Scientist: The target is an ABM domain-containing protein from Rhodobacterales. The site lies mostly on its beta strands, with neighboring loops and a little of a helix, and the binder is a nanobody.

Target sequence: MGVIHLTGTLRCAPDQQQNVRDALPDHIALTRAEPGCLEFEVVETAPGLFAVSELFSDQAAFDAHQTRTRASAWFAVSEGMVREYKITTV

Starting nanobody: EVQLVESGGGLVQPGGSLTLSCAASGSISSIYLMAWYRQAPGKKRELVAGISSSGYTVRMDSVKGRFTISRDNAKNSVYLQMNSLRAEDTAVYYCAALPYRPSSTLYWGQGTLVTVSS

Structure prediction before any mutation:
Amino acid sequence: MGVIHLTGTLRCAPDQQQNVRDALPDHIALTRAEPGCLEFEVVETAPGLFAVSELFSDQAAFDAHQTRTRASAWFAVSEGMVREYKITTV
Amino acid sequence: EVQLVESGGGLVQPGGSLTLSCAASGSISSIYLMAWYRQAPGKKRELVAGISSSGYTVRMDSVKGRFTISRDNAKNSVYLQMNSLRAEDTAVYYCAALPYRPSSTLYWGQGTLVTVSS
């Protein structure tokens, strides 16, 4: 058993930036309410570039998050974004 | 750089209680997760309990209902209250800290021995 730590960035095209900003608060709130979510942060560091930091209690919690996310409105808004993530077990 | 100092280990009888303490110092502008791991002889080090900077907790199944983790952010300290101790809880307990970033590298304390024996 180990805590899942995800860090990285999301980048979106200029014409998608406002849609992403509008969708993020609900996505963050829903993720933070998931069983096993210990931390979830998405912060825009430059226009269209978002820093991501996540902690989940175990692999099962992380997998459940990914499943919910794929079925969410956030998935549709974020589909075209470029993701660069690192995932570690701590 | 973060330094971690554990205390509170010792010898205790089955059914007894101990409180482990860990104080963090150094470059601690943000510690994202503070946790206790343990390692028994011949076994891999395993996560016992953790607490995020937001106060969410995780505990391994075998200690649920017996161990409680808490955090004092003003003192940058984490505590593990261990109740109803069993022989299988015997291990060296390590405090660990995960800084917010840039690294996923845990900082480790020196360890404190907990022995549960008649």

Colleague: All structures and outcomes here are computed predictions, untested by experiment. Numbering runs sequentially along each chain, without an antibody scheme. Each candidate alters the baseline, the best design so far.

Scientist: What does S54G do, in the binder's CDR2?

Colleague: It is predicted to impair binding. Binder S54 hydrogen bonds to target E39 through both backbone and side chain. Glycine lacks the hydroxyl and may loosen the loop, but this candidate cannot be placed reliably, so its contacts are unknown. Serine stays.

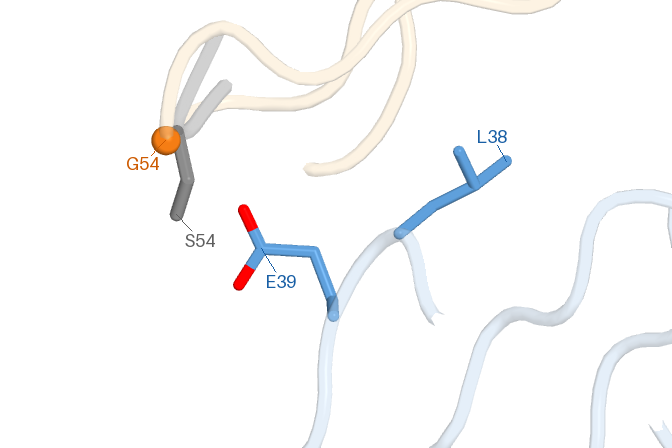
S54G beside target L38 and E39, with the old side chain in gray, the new in orange and target residues in blue. Only one of the repeated predictions is pictured each time, with dashes for its possible hydrogen bonds; only those that persist from model to model count as bonds in the text.

Scientist: And S53R, next door in the binder?

Colleague: That is computed to be favorable. Serine's side-chain hydrogen bond to target E39 gives way to a salt bridge with target E41, while the backbone bond to E39 remains. A long, positive side chain plausibly suits this acidic patch. S53R joins the baseline.

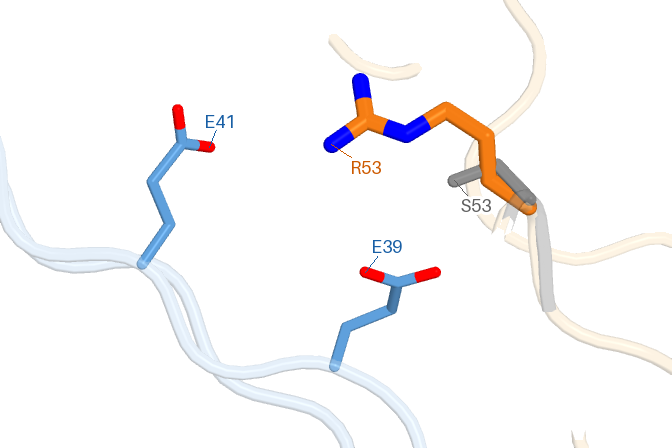
S53R with target E39 and E41.

Scientist: What about Y56K, also in CDR2?

Colleague: Predicted binding is improved. Tyrosine only rests against target L38. Lysine keeps that contact and hydrogen bonds to the backbone of target R32 and C37, presumably because its flexible chain brings an amine to their carbonyls. Binder S54 also gains a bond to the target's L38 backbone. Y56K is carried forward.

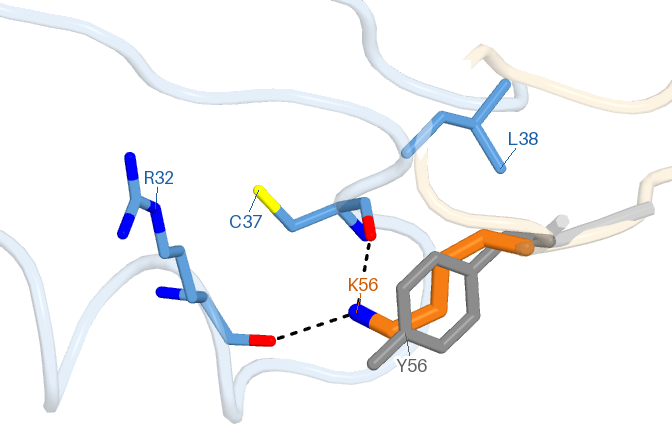
Y56K with target R32, C37 and L38.

Scientist: How does S52Q fare in the same loop?

Colleague: It is predicted to be strongly deleterious. In the baseline, binder S52 nestles against target L38 and E39, hydrogen bonding to E39 and the L38 backbone. Glutamine may be too long for that space, though there is no dependable binding geometry to confirm it.

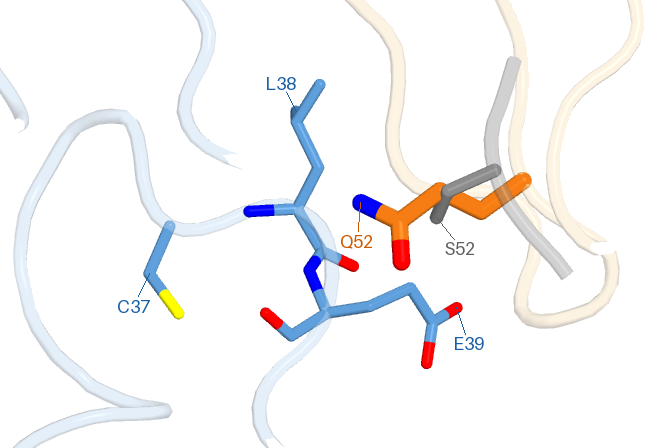
S52Q overlaid on the baseline pose, with target C37, L38 and E39.

Scientist: Over in CDR3, what comes of Y100F?

Colleague: Predicted binding is essentially unchanged. Phenylalanine loses tyrosine's hydrogen bond to target E41 but still lies against that residue, suggesting the hydroxyl contributes little. The baseline keeps tyrosine.

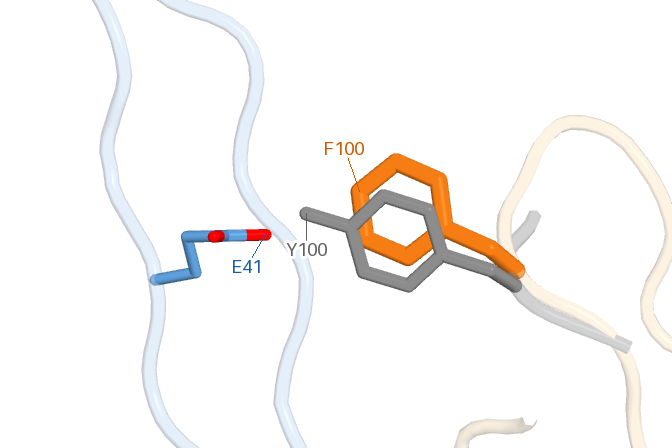
Y100F with target E41.

Scientist: What happens with K56I?

Colleague: This substitution is computed to be unfavorable. Isoleucine still touches target L38, but its hydrocarbon side chain cannot hydrogen bond to the backbone of target R32 and C37. Those bonds appear to be lysine's advantage.

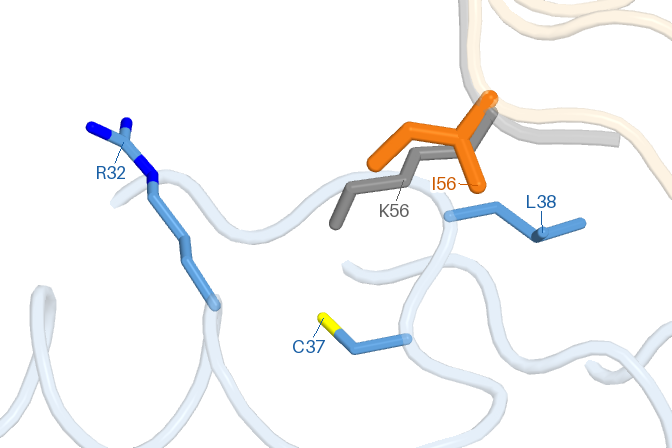
K56I with target R32, C37 and L38.

Scientist: And S52G?

Colleague: Predicted binding is reduced. Glycine gives up serine's hydrogen bonds and only grazes target L38 and E39. Binder S54 also loses its bond to the L38 backbone and its side-chain bond to E39, so S52 may help position its neighbor. A new bond from binder K56 to the target's E34 backbone apparently does not compensate.

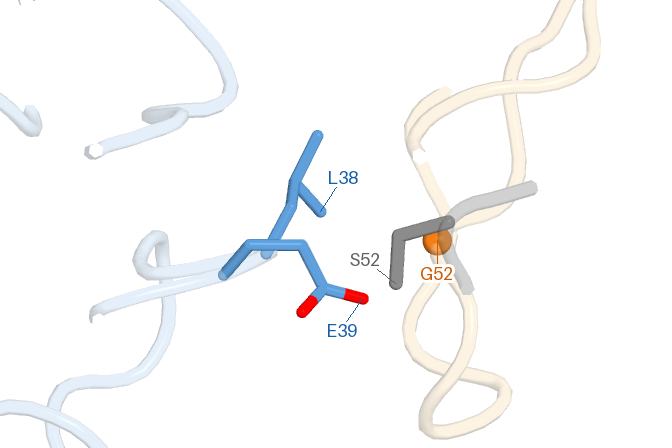
S52G with target L38 and E39.

Scientist: What does S52Y do?

Colleague: It is predicted to impair binding severely. No trustworthy arrangement of the complex emerges, so I can only infer that an aromatic ring does not fit where serine meets target L38 and E39.

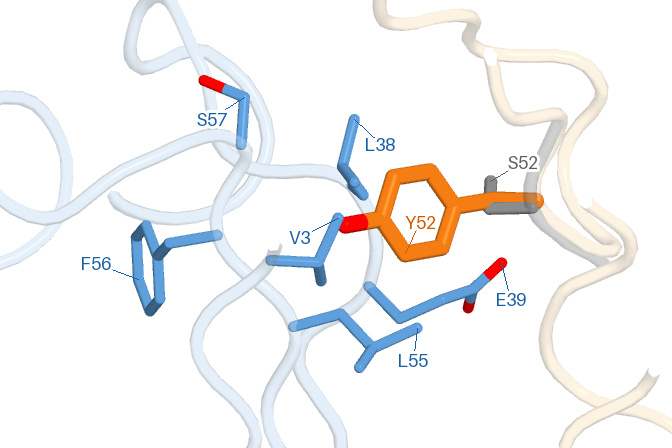
S52Y overlaid on the baseline pose, with target V3, L38, E39, L55, F56 and S57.

Scientist: How about S104D, in CDR3?

Colleague: That is predicted to be neutral. Serine hydrogen bonds to target H5 and T88. Aspartate loses those bonds, stays against T88 and forms a salt bridge with target K86. The trade seems roughly even, and the baseline stands.

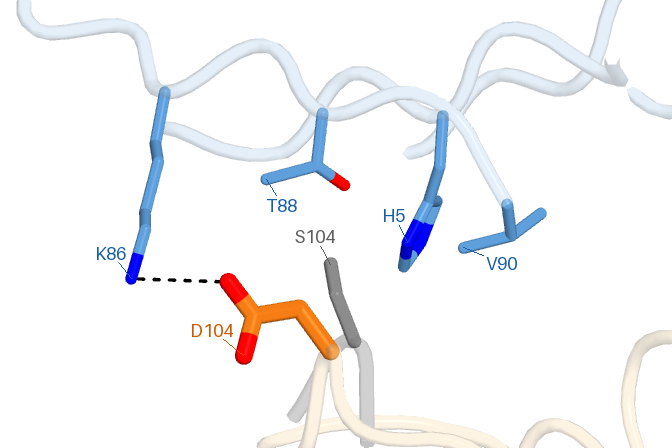
S104D with target H5, K86, T88 and V90.

Scientist: What is the outcome for S52I?

Colleague: It is computed to be highly unfavorable, and the candidate has no reliably modelled placement. Isoleucine removes the hydroxyl and branches close to the backbone, which probably crowds target L38 and E39.

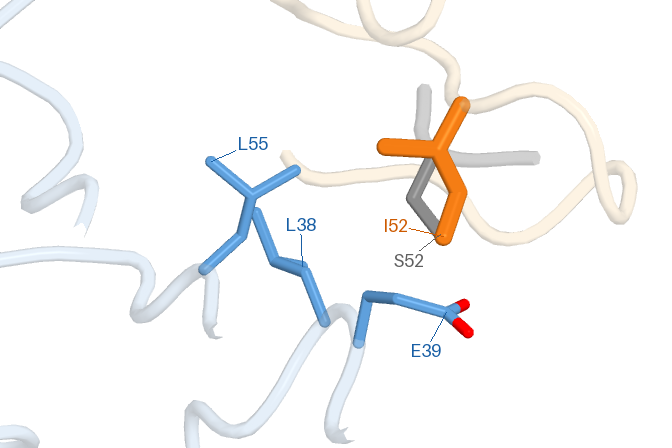
S52I with target L38, E39 and L55.

Scientist: And S54H?

Colleague: It is predicted to be deleterious. Histidine preserves the hydrogen bonding to target E39 and leans against it, but loses serine's bond to the target's L38 backbone. A small hydroxyl seems better able to serve both partners.

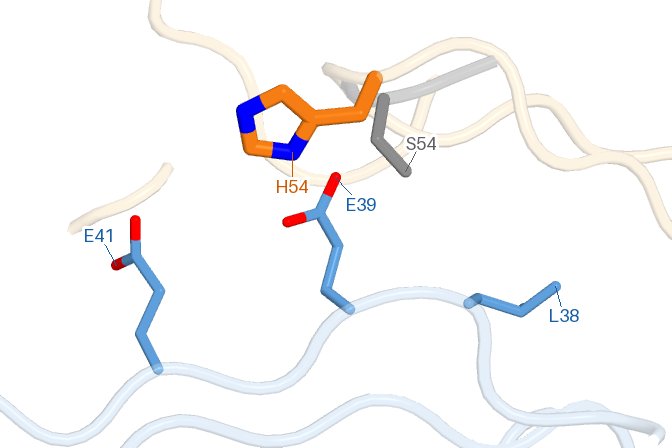
S54H with target L38, E39 and E41.

Scientist: What follows from S104I?

Colleague: Predicted binding stays about the same. Isoleucine exchanges serine's contacts with target H5 and T88 for packing against target K86. Nonpolar contact may offset the lost hydrogen bonds, but the substitution is not adopted.

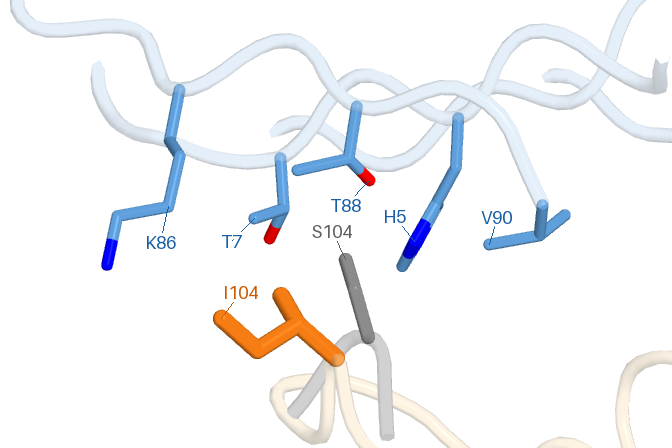
S104I with target H5, T7, K86, T88 and V90.

Scientist: And S104H?

Colleague: This one is predicted to be beneficial. Serine packs only against target T88, whereas histidine lies across target H5, T7, K86 and T88. It loses the hydrogen bond to H5, keeps one to T88 and adds one to T7. Its polar ring seems to suit these strands by combining broad contact with hydrogen bonding. S104H enters the baseline.

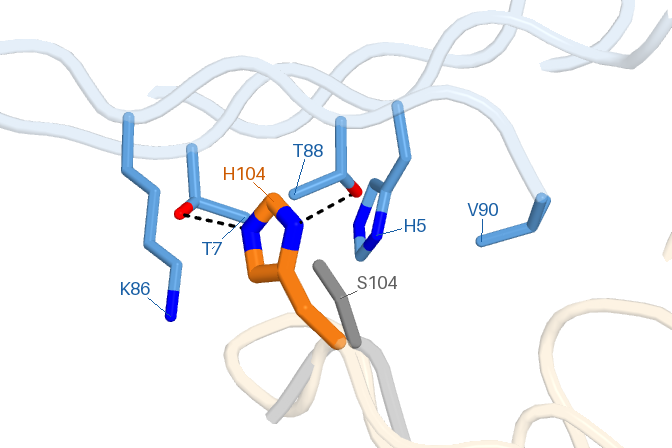
S104H with target H5, T7, K86, T88 and V90.

Scientist: With binder H104 in place, what does S54H do?

Colleague: Again, predicted binding is reduced. Histidine holds on to target E39 but forfeits the bond to the target's L38 backbone. Binder L33 gains contact with target L55, which seems insufficient to make up for it.

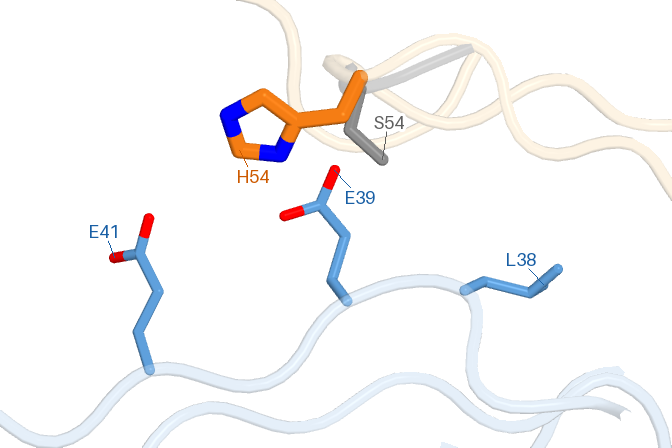
S54H in the H104 binder, with target L38, E39 and E41.

Scientist: What about R101K, in CDR3?

Colleague: It is computed to be neutral. Arginine only brushes target H5 and T7. Lysine bonds through its backbone to H5, sits against target E41 and S53, and forms a salt bridge with E41, while binder L33 picks up target L55. The contacts do not explain the lack of gain. Arginine stays.

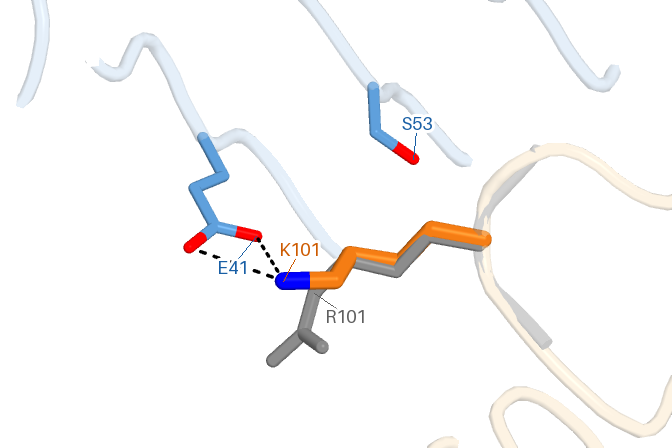
R101K with target E41 and S53.

Scientist: How does V58L fare, in CDR2?

Colleague: Predicted binding is about unchanged. Leucine retains valine's contact with target S57 and also reaches target L38. There seems to be room for the extra carbon but little reward, so valine remains.

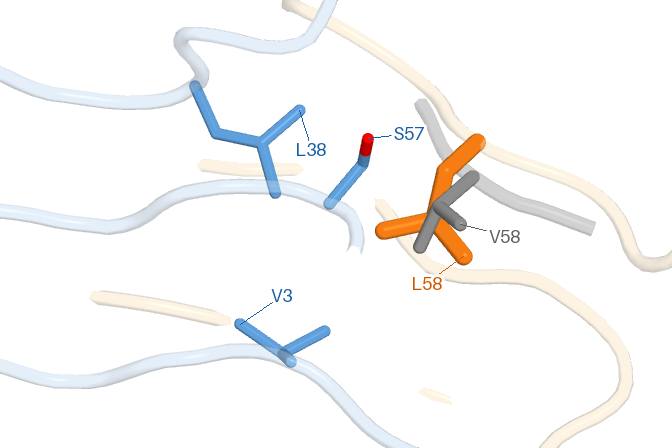
V58L with target V3, L38 and S57.

Scientist: And K56F?

Colleague: It is predicted to impair binding. The ring maintains contact with target L38, but the bonds to the backbone of target R32 and C37 disappear, as does binder S54's bond to the L38 backbone. This resembles the original tyrosine and again suggests that packing alone falls short of what lysine offers.

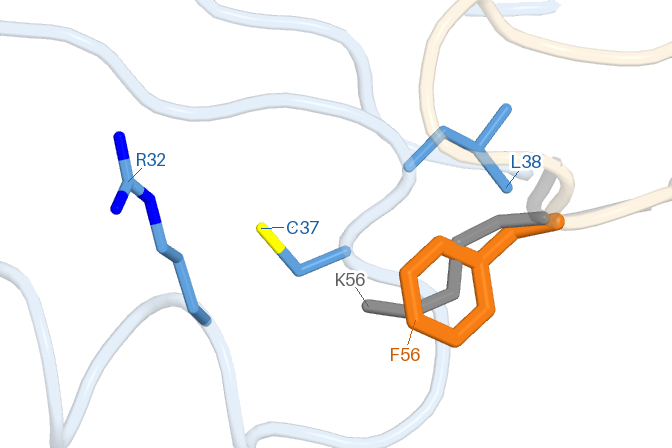
K56F with target R32, C37 and L38.

Scientist: What does S52N do?

Colleague: Predicted binding is sharply reduced. Asparagine still bonds to the target's L38 backbone but loses serine's close packing and its bond to target E39. Binder S54 loses its bond to L38 and its backbone bond to E39, and binder Y32 lets go of the target's S53 backbone, although binder K56 gains a bond to the target's E34 backbone. Even modest extra bulk may displace the loop.

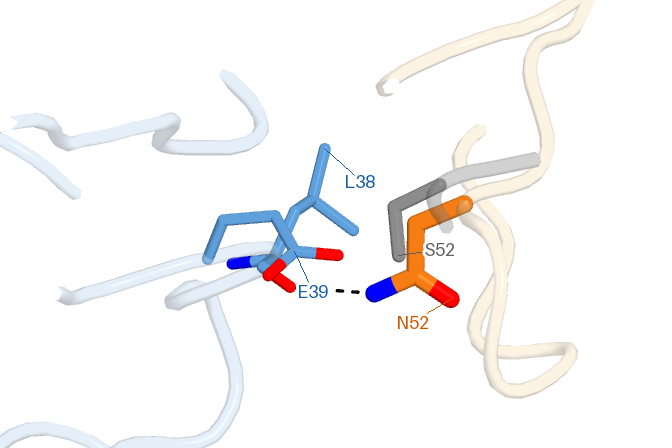
S52N with target L38 and E39.

Scientist: Which design comes out best overall?

Colleague: The one carrying S53R, Y56K and S104H. Its predicted binding is greatly improved over the start, and its interface is modelled with confidence.

Final nanobody: EVQLVESGGGLVQPGGSLTLSCAASGSISSIYLMAWYRQAPGKKRELVAGISRSGKTVRMDSVKGRFTISRDNAKNSVYLQMNSLRAEDTAVYYCAALPYRPSHTLYWGQGTLVTVSS

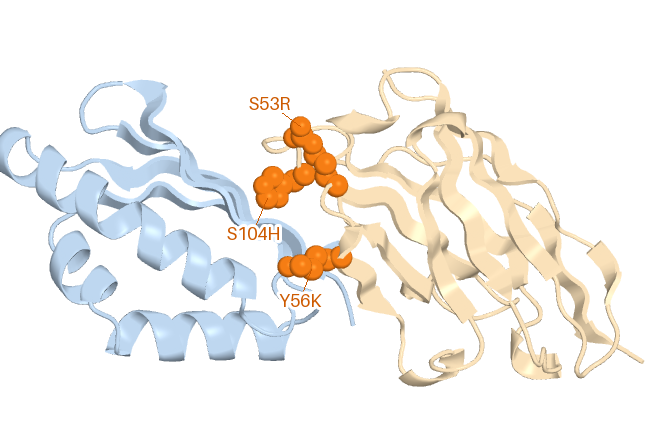
The whole final complex, with the target in pale blue, the binder in pale orange and the side chains that differ from the start as orange spheres.

Scientist: So what does this target want from a binder?

Colleague: The predictions favor a CDR2 that hydrogen bonds closely around target L38 and E39. That means serines at binder positions 52 and 54, and lysine at 56 to reach the backbone of target R32 and C37. Arginine is favored at binder position 53, although its salt bridge to target E41 is absent from the final model, leaving the reason uncertain. In CDR3, they favor histidine at 104, spanning target H5, T7, K86 and T88.

Aromatic and nonpolar binder residues complete the modelled interface: Y32 against target H5, E39, S53 and L55, L33 against target V3, L98 against target H5, and Y37 and L106 against target V90. No candidate varies these, so their preferences are unknown.

The predictions argue most strongly against anything larger than serine at binder position 52. They also disfavor glycine at 52 or 54, histidine at 54, and side chains at 56 that offer only packing.